Client: The target is a DUF3283 family protein from Motilimonas, possibly one domain of it: MKQSYNLALLPSDEKQGIEVDKQAAYDVWKVQTGEQPEFYLEQQKAKFNSEQALAIYVQGIEKYKKMPA
The starting nanobody, numbered sequentially, is: QVQLQESGGGLVAAGGSLRLSCAASGNISFFAAVGWYRQAPGKERELVASIISGWVRVYADSVKGRFTISRDNAKNTVYLAMASLKPEDTAVYYCAAGRWAFDDDEPDFDFEYLYWGQGTQVTVSS

Predicted starting complex, target first:
């Protein structure tokens, strides 16, 4: 069942962190569905120029690779 | 598969407190959203509180300042501390865990809740 949150009302730093986490989940999904190769995740890391954003992304791809199907 | 089991519900007087627990059979830290929903008779199920991305806490306006969501990753458990309870908090409370919902295009801000507990009844008497 899908449920929507209005995340636009969150503080900017929380919203930005959630957006990075969502990108990590989306990129993992693309790799797991075969739309992108595994090395795609390493390529995507280059898009982040903040240590904080990169850390959120790296933690995200690790946890979403392990999520039960 | 992940199984979720709520506990801690019961009958409590208005102004009282309860703490709900949700034990998971799998690692809940892997989910994009873990939290609590409730459904009162004749009403739609509504969000109570959720932890998003592992660290952002979201609450329904009706419970802000009274309810606190937390989790213990070592125990694989999510909690809902409820204080200053009111008769309108009477409902079945459900624990739920979900992932980011994706269409074929771009990421959304939506979640797909894959696992639900059986629910625990909370009844607040006046």
């Amino acid at each position: 069942m899908k449920q929507s949150y209005n995340l636009a009302l969150l503080p900017s730093d929380e919203k930005q962190g959630i957006e990075v986490d969502k990108q990590a989940a989306y990129d993992v999904w693309k790799v797991q569905t075969g739309e992108q190769p595994e090395f795609y995740l390493e390529q995507q890391k280059a898009k982040f120029n903040s240590e904080q954003a990169l850390a959120i992304y790296v933690q995200g791809i690790e946890k979403y690779k392990k999520m039960p199907a | 598969q992940v199984q979720l089991q709520e506990s801690g519900g019961g009958l409590v007087a208005a102004g009282g407190s309860l703490r709900l627990s949700c034990a998971a059979s799998g690692n809940i830290s892997f989910f994009a959203a873990v939290g609590w929903y409730r459904q009162a008779p004749g009403k739609e199920r509504e969000l109570v509180a959720s932890i998003i991305s592992g660290w952002v806490r979201v609450y329904a306006d009706s419970v802000k300042g009274r309810f606190t969501i937390s989790r213990d990753n070592a125990k694989n458990t999510v909690y809902l501390a409820m204080a200053s309870l009111k008769p309108e908090d009477t409902a079945v409370y459900y624990c739920a865990a979900g992932r980011w919902a994706f269409d074929d295009d771009e990421p959304d801000f939506d979640f797909e809740y894959l696992y639900w507990g059986q629910g625990t009844q909370v009844t607040v008497s006046s």

Consultant: Every structure and outcome here is a computed view of the interface, and none is a laboratory measurement.

Client: The first trial swaps binder Val56 to Asp and Asp105 to Tyr. Does that undermine the starting design, our template?

Consultant: Yes, predicted binding falls. Val56, in CDR2, packs against target Leu10, Glu14 and Ile18. Asp keeps only Ile18 and puts a negative charge beside Glu14, the likely problem. Position 105 only grazes the target either way.

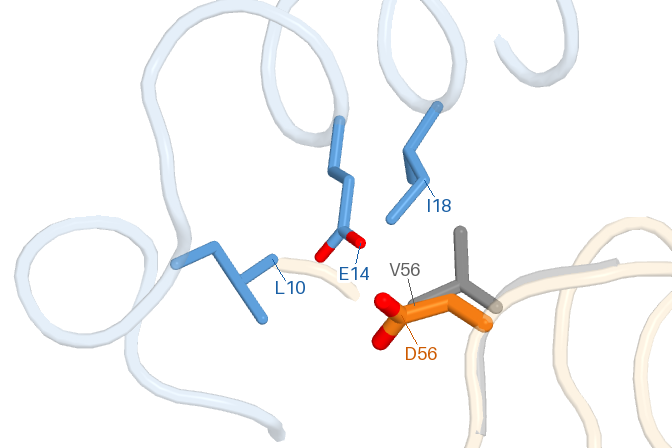
Val56 to Asp by target Leu10, Glu14 and Ile18, with the old side chain gray, the new one orange and the target blue. In every panel, a dashed line is a polar contact in that particular model; the description keeps to bonds found in a majority of the models.

Client: Will Phe30 to Asn with Val56 to Gln engage the target more strongly?

Consultant: No, about as strongly in the prediction, so the template stays. In CDR1, Asn30 keeps target Lys63 but gives up Lys66, Met67 and Pro68. Uncharged Gln56 retains valine's packing and hydrogen-bonds to target Glu14, supporting charge as the trouble with Asp.

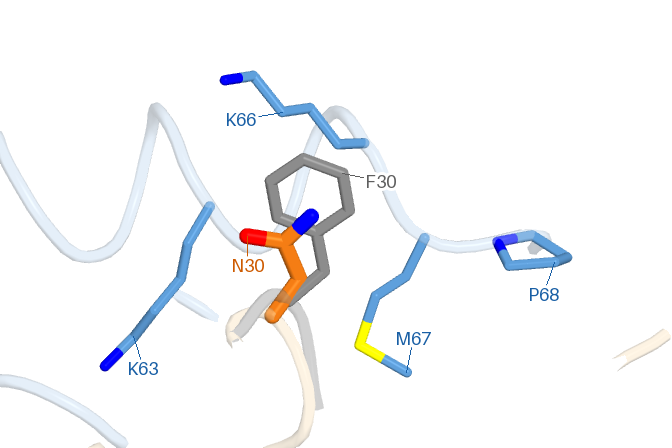
Phe30 to Asn by target Lys63, Lys66, Met67 and Pro68.

Client: Do Arg99 to Val, Phe109 to His and Phe111 to Leu, all in CDR3, raise, lower or preserve binding?

Consultant: They preserve predicted binding and are not kept. Val99 only brushes target Met67, and position 109 moves from target Leu7 and Glu19 to Ser4 and Asn6. The backbone pairing at 111 slides from target Gln3 to Tyr5, suggesting the loop can follow this strand in another register.

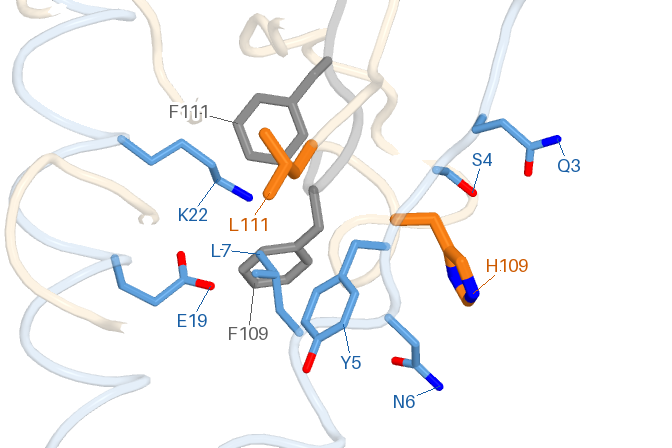
Phe109 to His and Phe111 to Leu by target Gln3 through Leu7.

Client: Does Ser53 to Asn, in CDR2, undermine the template?

Consultant: Yes, modelled binding weakens. Ser53 hydrogen-bonds to target Asp21 and makes a backbone hydrogen bond with Lys63. Asn still touches Asp21 but loses both bonds, so the small hydroxyl side chain probably fits better.

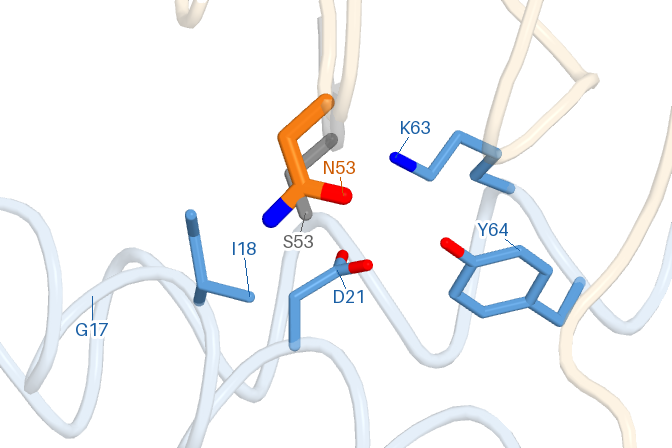
Ser53 to Asn by target Asp21 and Lys63.

Client: Will Trp100 to Glu, in CDR3, strengthen engagement?

Consultant: No, predicted binding is far weaker. Trp100 lies against target Ile18, Lys22 and Ala25 and hydrogen-bonds to Asp21. Glu loses Ile18 and that bond, and its charge probably repels Asp21.

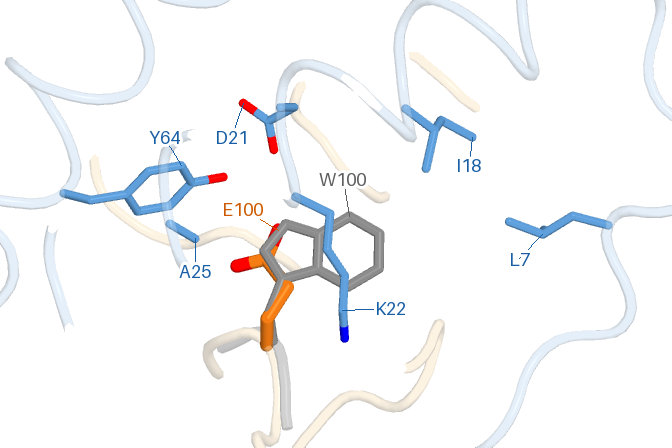
Trp100 to Glu by target Ile18, Asp21, Lys22 and Ala25.

Client: Which way do Ser53 to Lys, Asp103 to Tyr and Phe111 to Arg move binding?

Consultant: They lower it greatly in the prediction. They replace the serine bonded to target Asp21, the aspartate salt-bridged to Lys2 and the ring against Tyr5. The variant has no reliable placement, so its contacts cannot single out a cause.

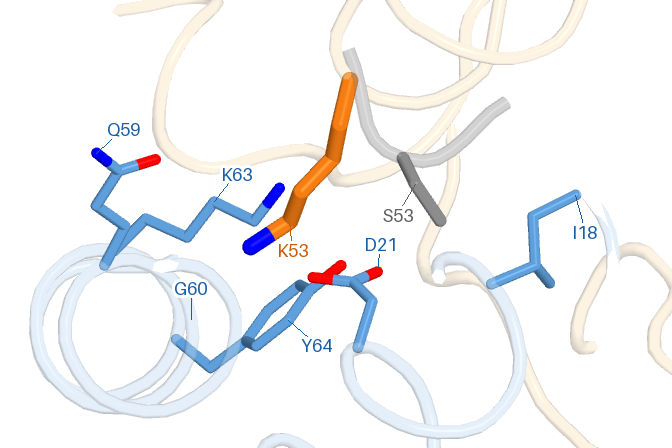
Ser53 to Lys by target Asp21 and Lys63, with the variant laid onto the template's pose.

Client: Do Ile52 to Trp, Pro107 to Ala and Tyr113 to Trp undermine the template?

Consultant: Yes, expected binding drops. Trp52 adds target Leu10 to isoleucine's Tyr5, Leu7 and Ile18 contacts, but Ala107 loses a backbone bond with Lys22. Trp113 loses the hydrogen bond to target Tyr5 and shifts its backbone pairing from Met1 to Gln3. Those losses may outweigh the added packing.

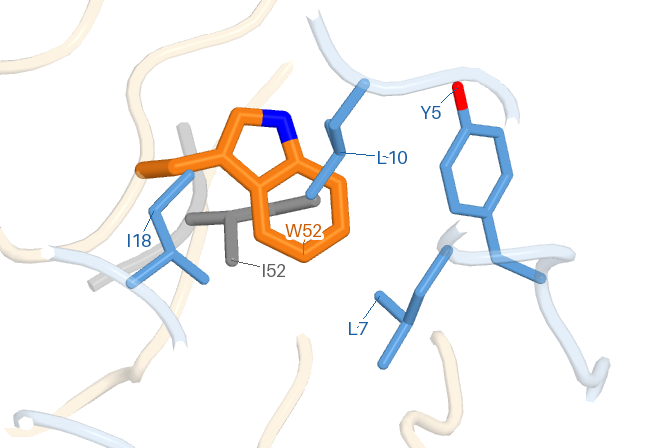
Ile52 to Trp by target Tyr5, Leu7, Leu10 and Ile18.

Client: Will Trp100 to Asn give a stronger grip?

Consultant: No, the predicted grip is similar, and the template stands. Asn retains only target Ala25 among tryptophan's partners. The large ring thus seems dispensable, which points to charge as the problem with Glu.

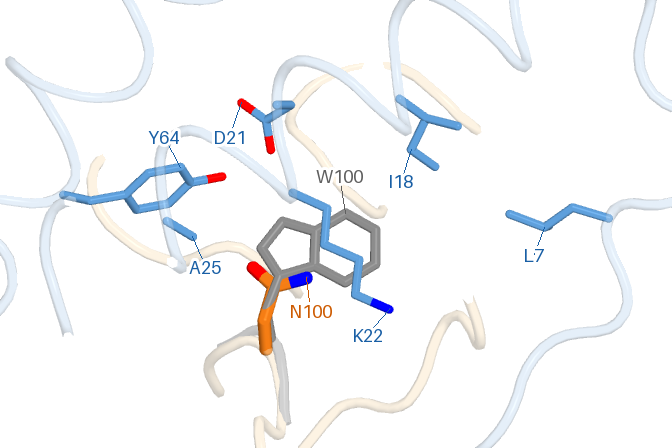
Trp100 to Asn by target Ile18, Asp21, Lys22 and Ala25.

Client: Does Phe30 to Asp raise, lower or preserve binding?

Consultant: It preserves computed binding and is not adopted. Packing along the target's C-terminal end gives way to a salt bridge with Lys66, apparently an even trade. Binder Ser53 also loses its Lys63 bond, suggesting its Asp21 bond matters more.

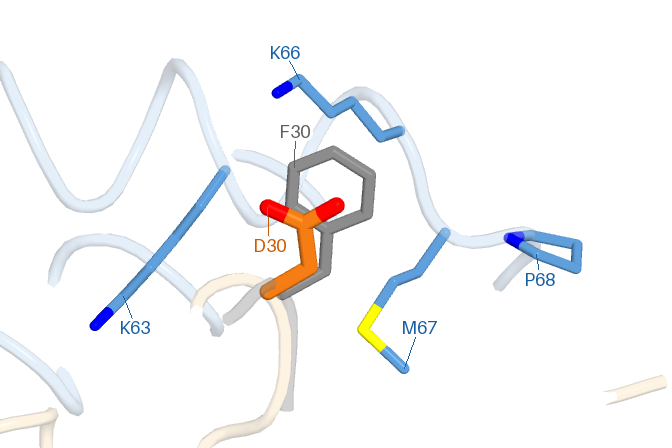
Phe30 to Asp by target Lys63, Lys66, Met67 and Pro68.

Client: Do Phe102 to Trp and Glu112 to Phe undermine the template?

Consultant: No, they keep pace in the prediction, without replacing it. Trp102 keeps target Ala25, Tyr26 and Trp29 but loses Lys22. Phe112 packs against target Lys2 and Ser4, where Glu made little contact. The pose shifts, with gains and losses that seem to cancel.

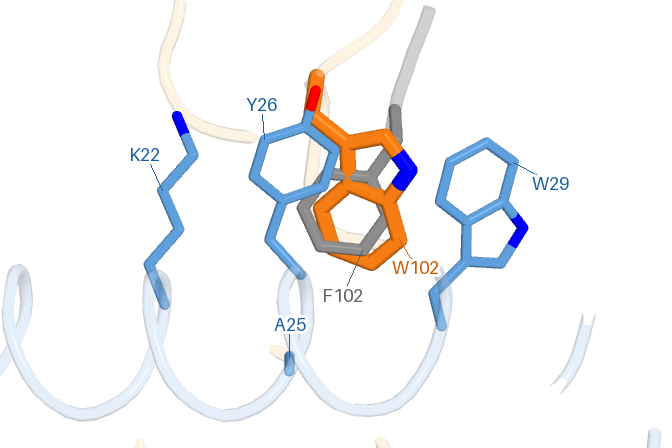
Phe102 to Trp by target Lys22, Ala25, Tyr26 and Trp29.

Client: Will Trp55 to Met, Arg99 to Pro and Asp110 to Gly tighten binding?

Consultant: No, predicted strength is much the same, so none carries forward. Met55, in CDR2, keeps target Gly17 and trades Glu14 for Asp21. Pro99 leaves target Met67, and Gly110 loses the hydrogen bond to Ser4. None of the original side chains appears essential here.

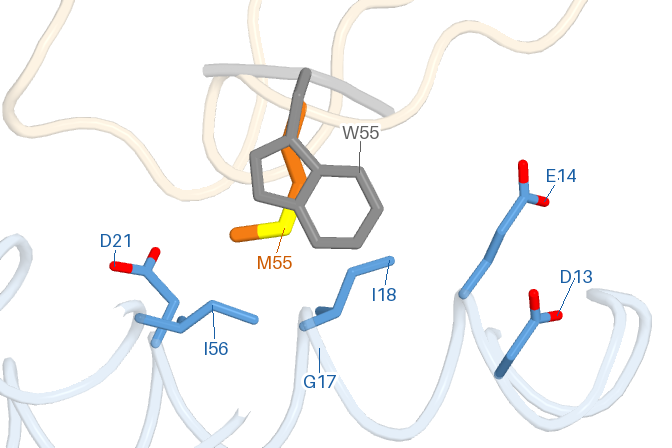
Trp55 to Met by target Glu14, Gly17 and Asp21.

Client: What does Asp110 to His do to binding?

Consultant: It preserves it in the model, leaving the template unchanged. His loses the hydrogen bond to target Ser4 but packs against both Ser4 and Lys2, which may compensate.

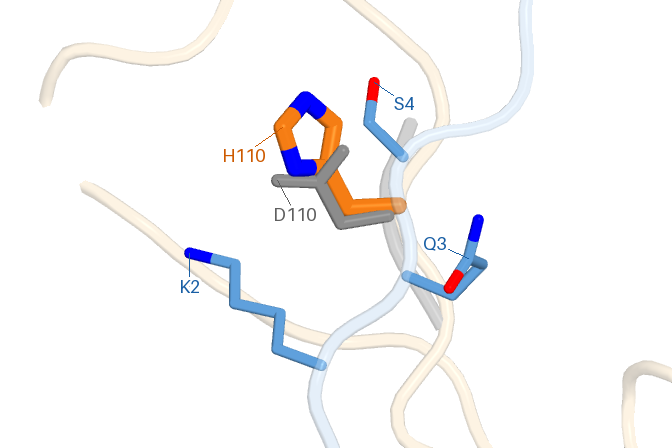
Asp110 to His by target Lys2, Gln3 and Ser4.

Client: Does Phe111 to Val undermine the template?

Consultant: No, it builds on it, improving predicted binding, and becomes the new template. Val keeps the backbone pairing with target Gln3 and the packing on Tyr5, so its own contacts don't explain the gain. Valine favors strand geometry and may settle the loop: binder Asp110 now reaches target Lys2, and Glu112 bonds to Met1's backbone.

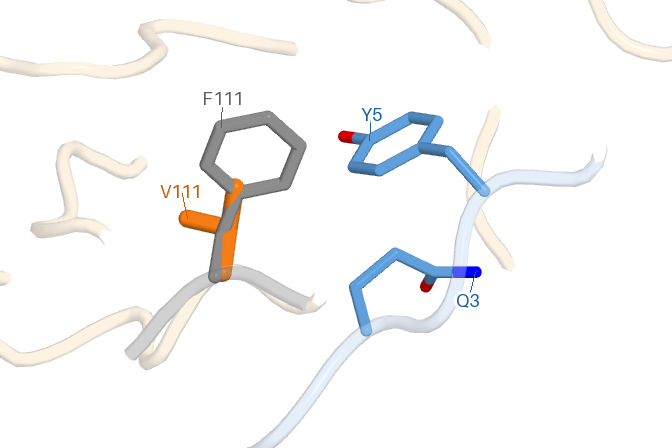
Phe111 to Val by target Gln3 and Tyr5.

Client: Will Trp55 to Phe with Ala101 to Ile engage the target more strongly?

Consultant: Yes, more strongly by prediction, and both join the template. Phe55 keeps target Gly17 but leaves Glu14. Ala101 only skims target Lys22 in the outgoing template, whereas Ile packs against Lys2, although binder Asp103 loses its salt bridge there. The added packing may help, but neither swap is tested alone.

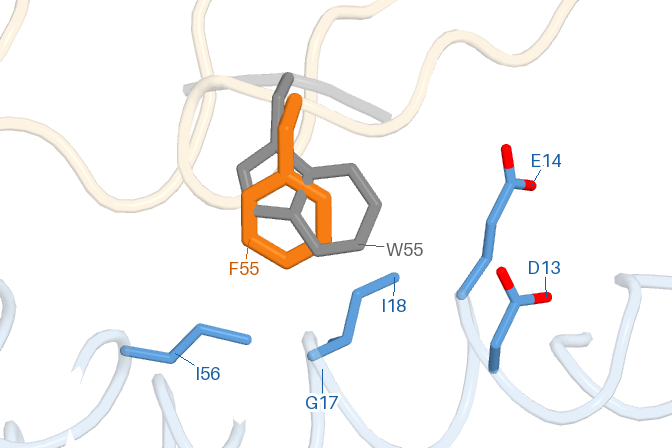
Trp55 to Phe by target Glu14 and Gly17.

Client: Do Phe30 to Asn, Arg57 to Thr and Phe109 to Ile raise, lower or preserve binding?

Consultant: They raise predicted binding, and all enter the template. Asn30 keeps only target Met67, and position 57 has no lasting contact either way. Ile109 retains the template's backbone pairing with target Tyr5 and packing on Leu7 and Ile18, while trading Glu19 and Lys22 for packing on Tyr5. Another branched, strand-favoring residue plausibly helps, though the credit cannot be separated.

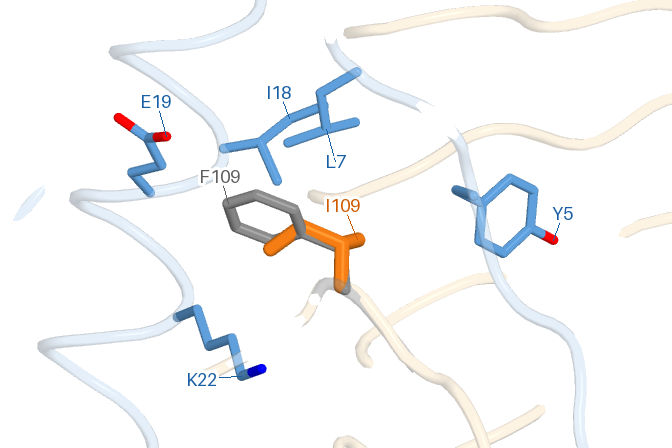
Phe109 to Ile by target Tyr5, Leu7, Ile18, Glu19 and Lys22.

Client: Do Pro107 to Val, Asp110 to His and Glu112 to Met undermine the template?

Consultant: Yes, predicted binding falls sharply, so they are dropped. Position 107 stays clear of the target. His110 moves to target Asn6, losing the Ser4 hydrogen bond and a Lys2 salt bridge that was absent when His was tolerated earlier. Met112 leaves target Met1 for Lys2 and Ser4, suggesting the loop slips along the strand.

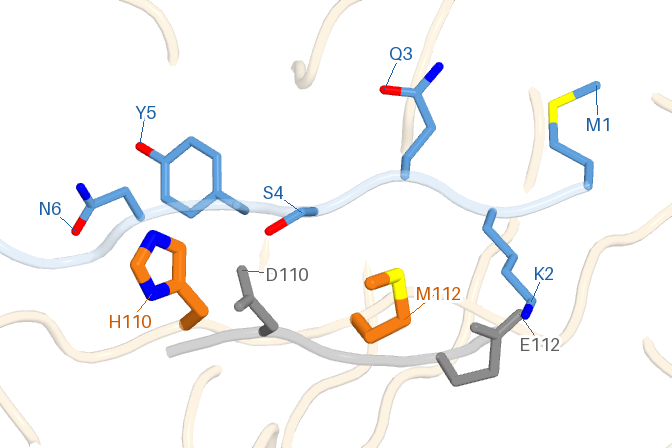
Asp110 to His and Glu112 to Met by target Met1 through Asn6.

Client: Which design is best overall?

Consultant: The one combining Phe30 to Asn, Trp55 to Phe, Arg57 to Thr, Ala101 to Ile, Phe109 to Ile and Phe111 to Val. It is predicted to bind far better than the start, with a confidently modelled interface: QVQLQESGGGLVAAGGSLRLSCAASGNISNFAAVGWYRQAPGKERELVASIISGFVTVYADSVKGRFTISRDNAKNTVYLAMASLKPEDTAVYYCAAGRWIFDDDEPDIDVEYLYWGQGTQVTVSS

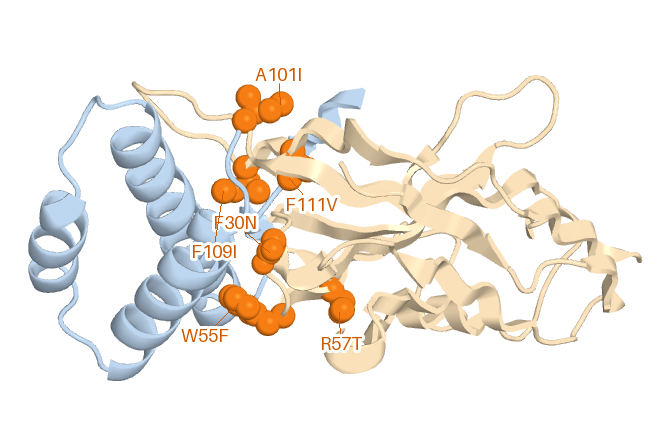
The whole final complex, with the target pale blue, the binder pale orange and side chains that differ from the start as orange spheres.

Client: What does this target want from a binder?

Consultant: The predictions favor backbone pairing of binder positions 109, 111 and 113 with target Tyr5, Gln3 and Met1. Branched hydrophobic residues suit 109 and 111, with Tyr113 hydrogen-bonding to Tyr5 and Asp110 and Glu112 left in place.

Against the target's helices, they favor a small hydroxyl at binder 53 for Asp21, an aromatic at 102 for Tyr26 and Trp29, and uncharged side chains at 56 and 100. Binder positions 30, 55 and 99 appear tolerant. They disfavor acidic residues facing target Glu14 or Asp21, larger residues at 53, and probably combined swaps that disturb both ends of the paired stretch's hold on target Met1 through Tyr5.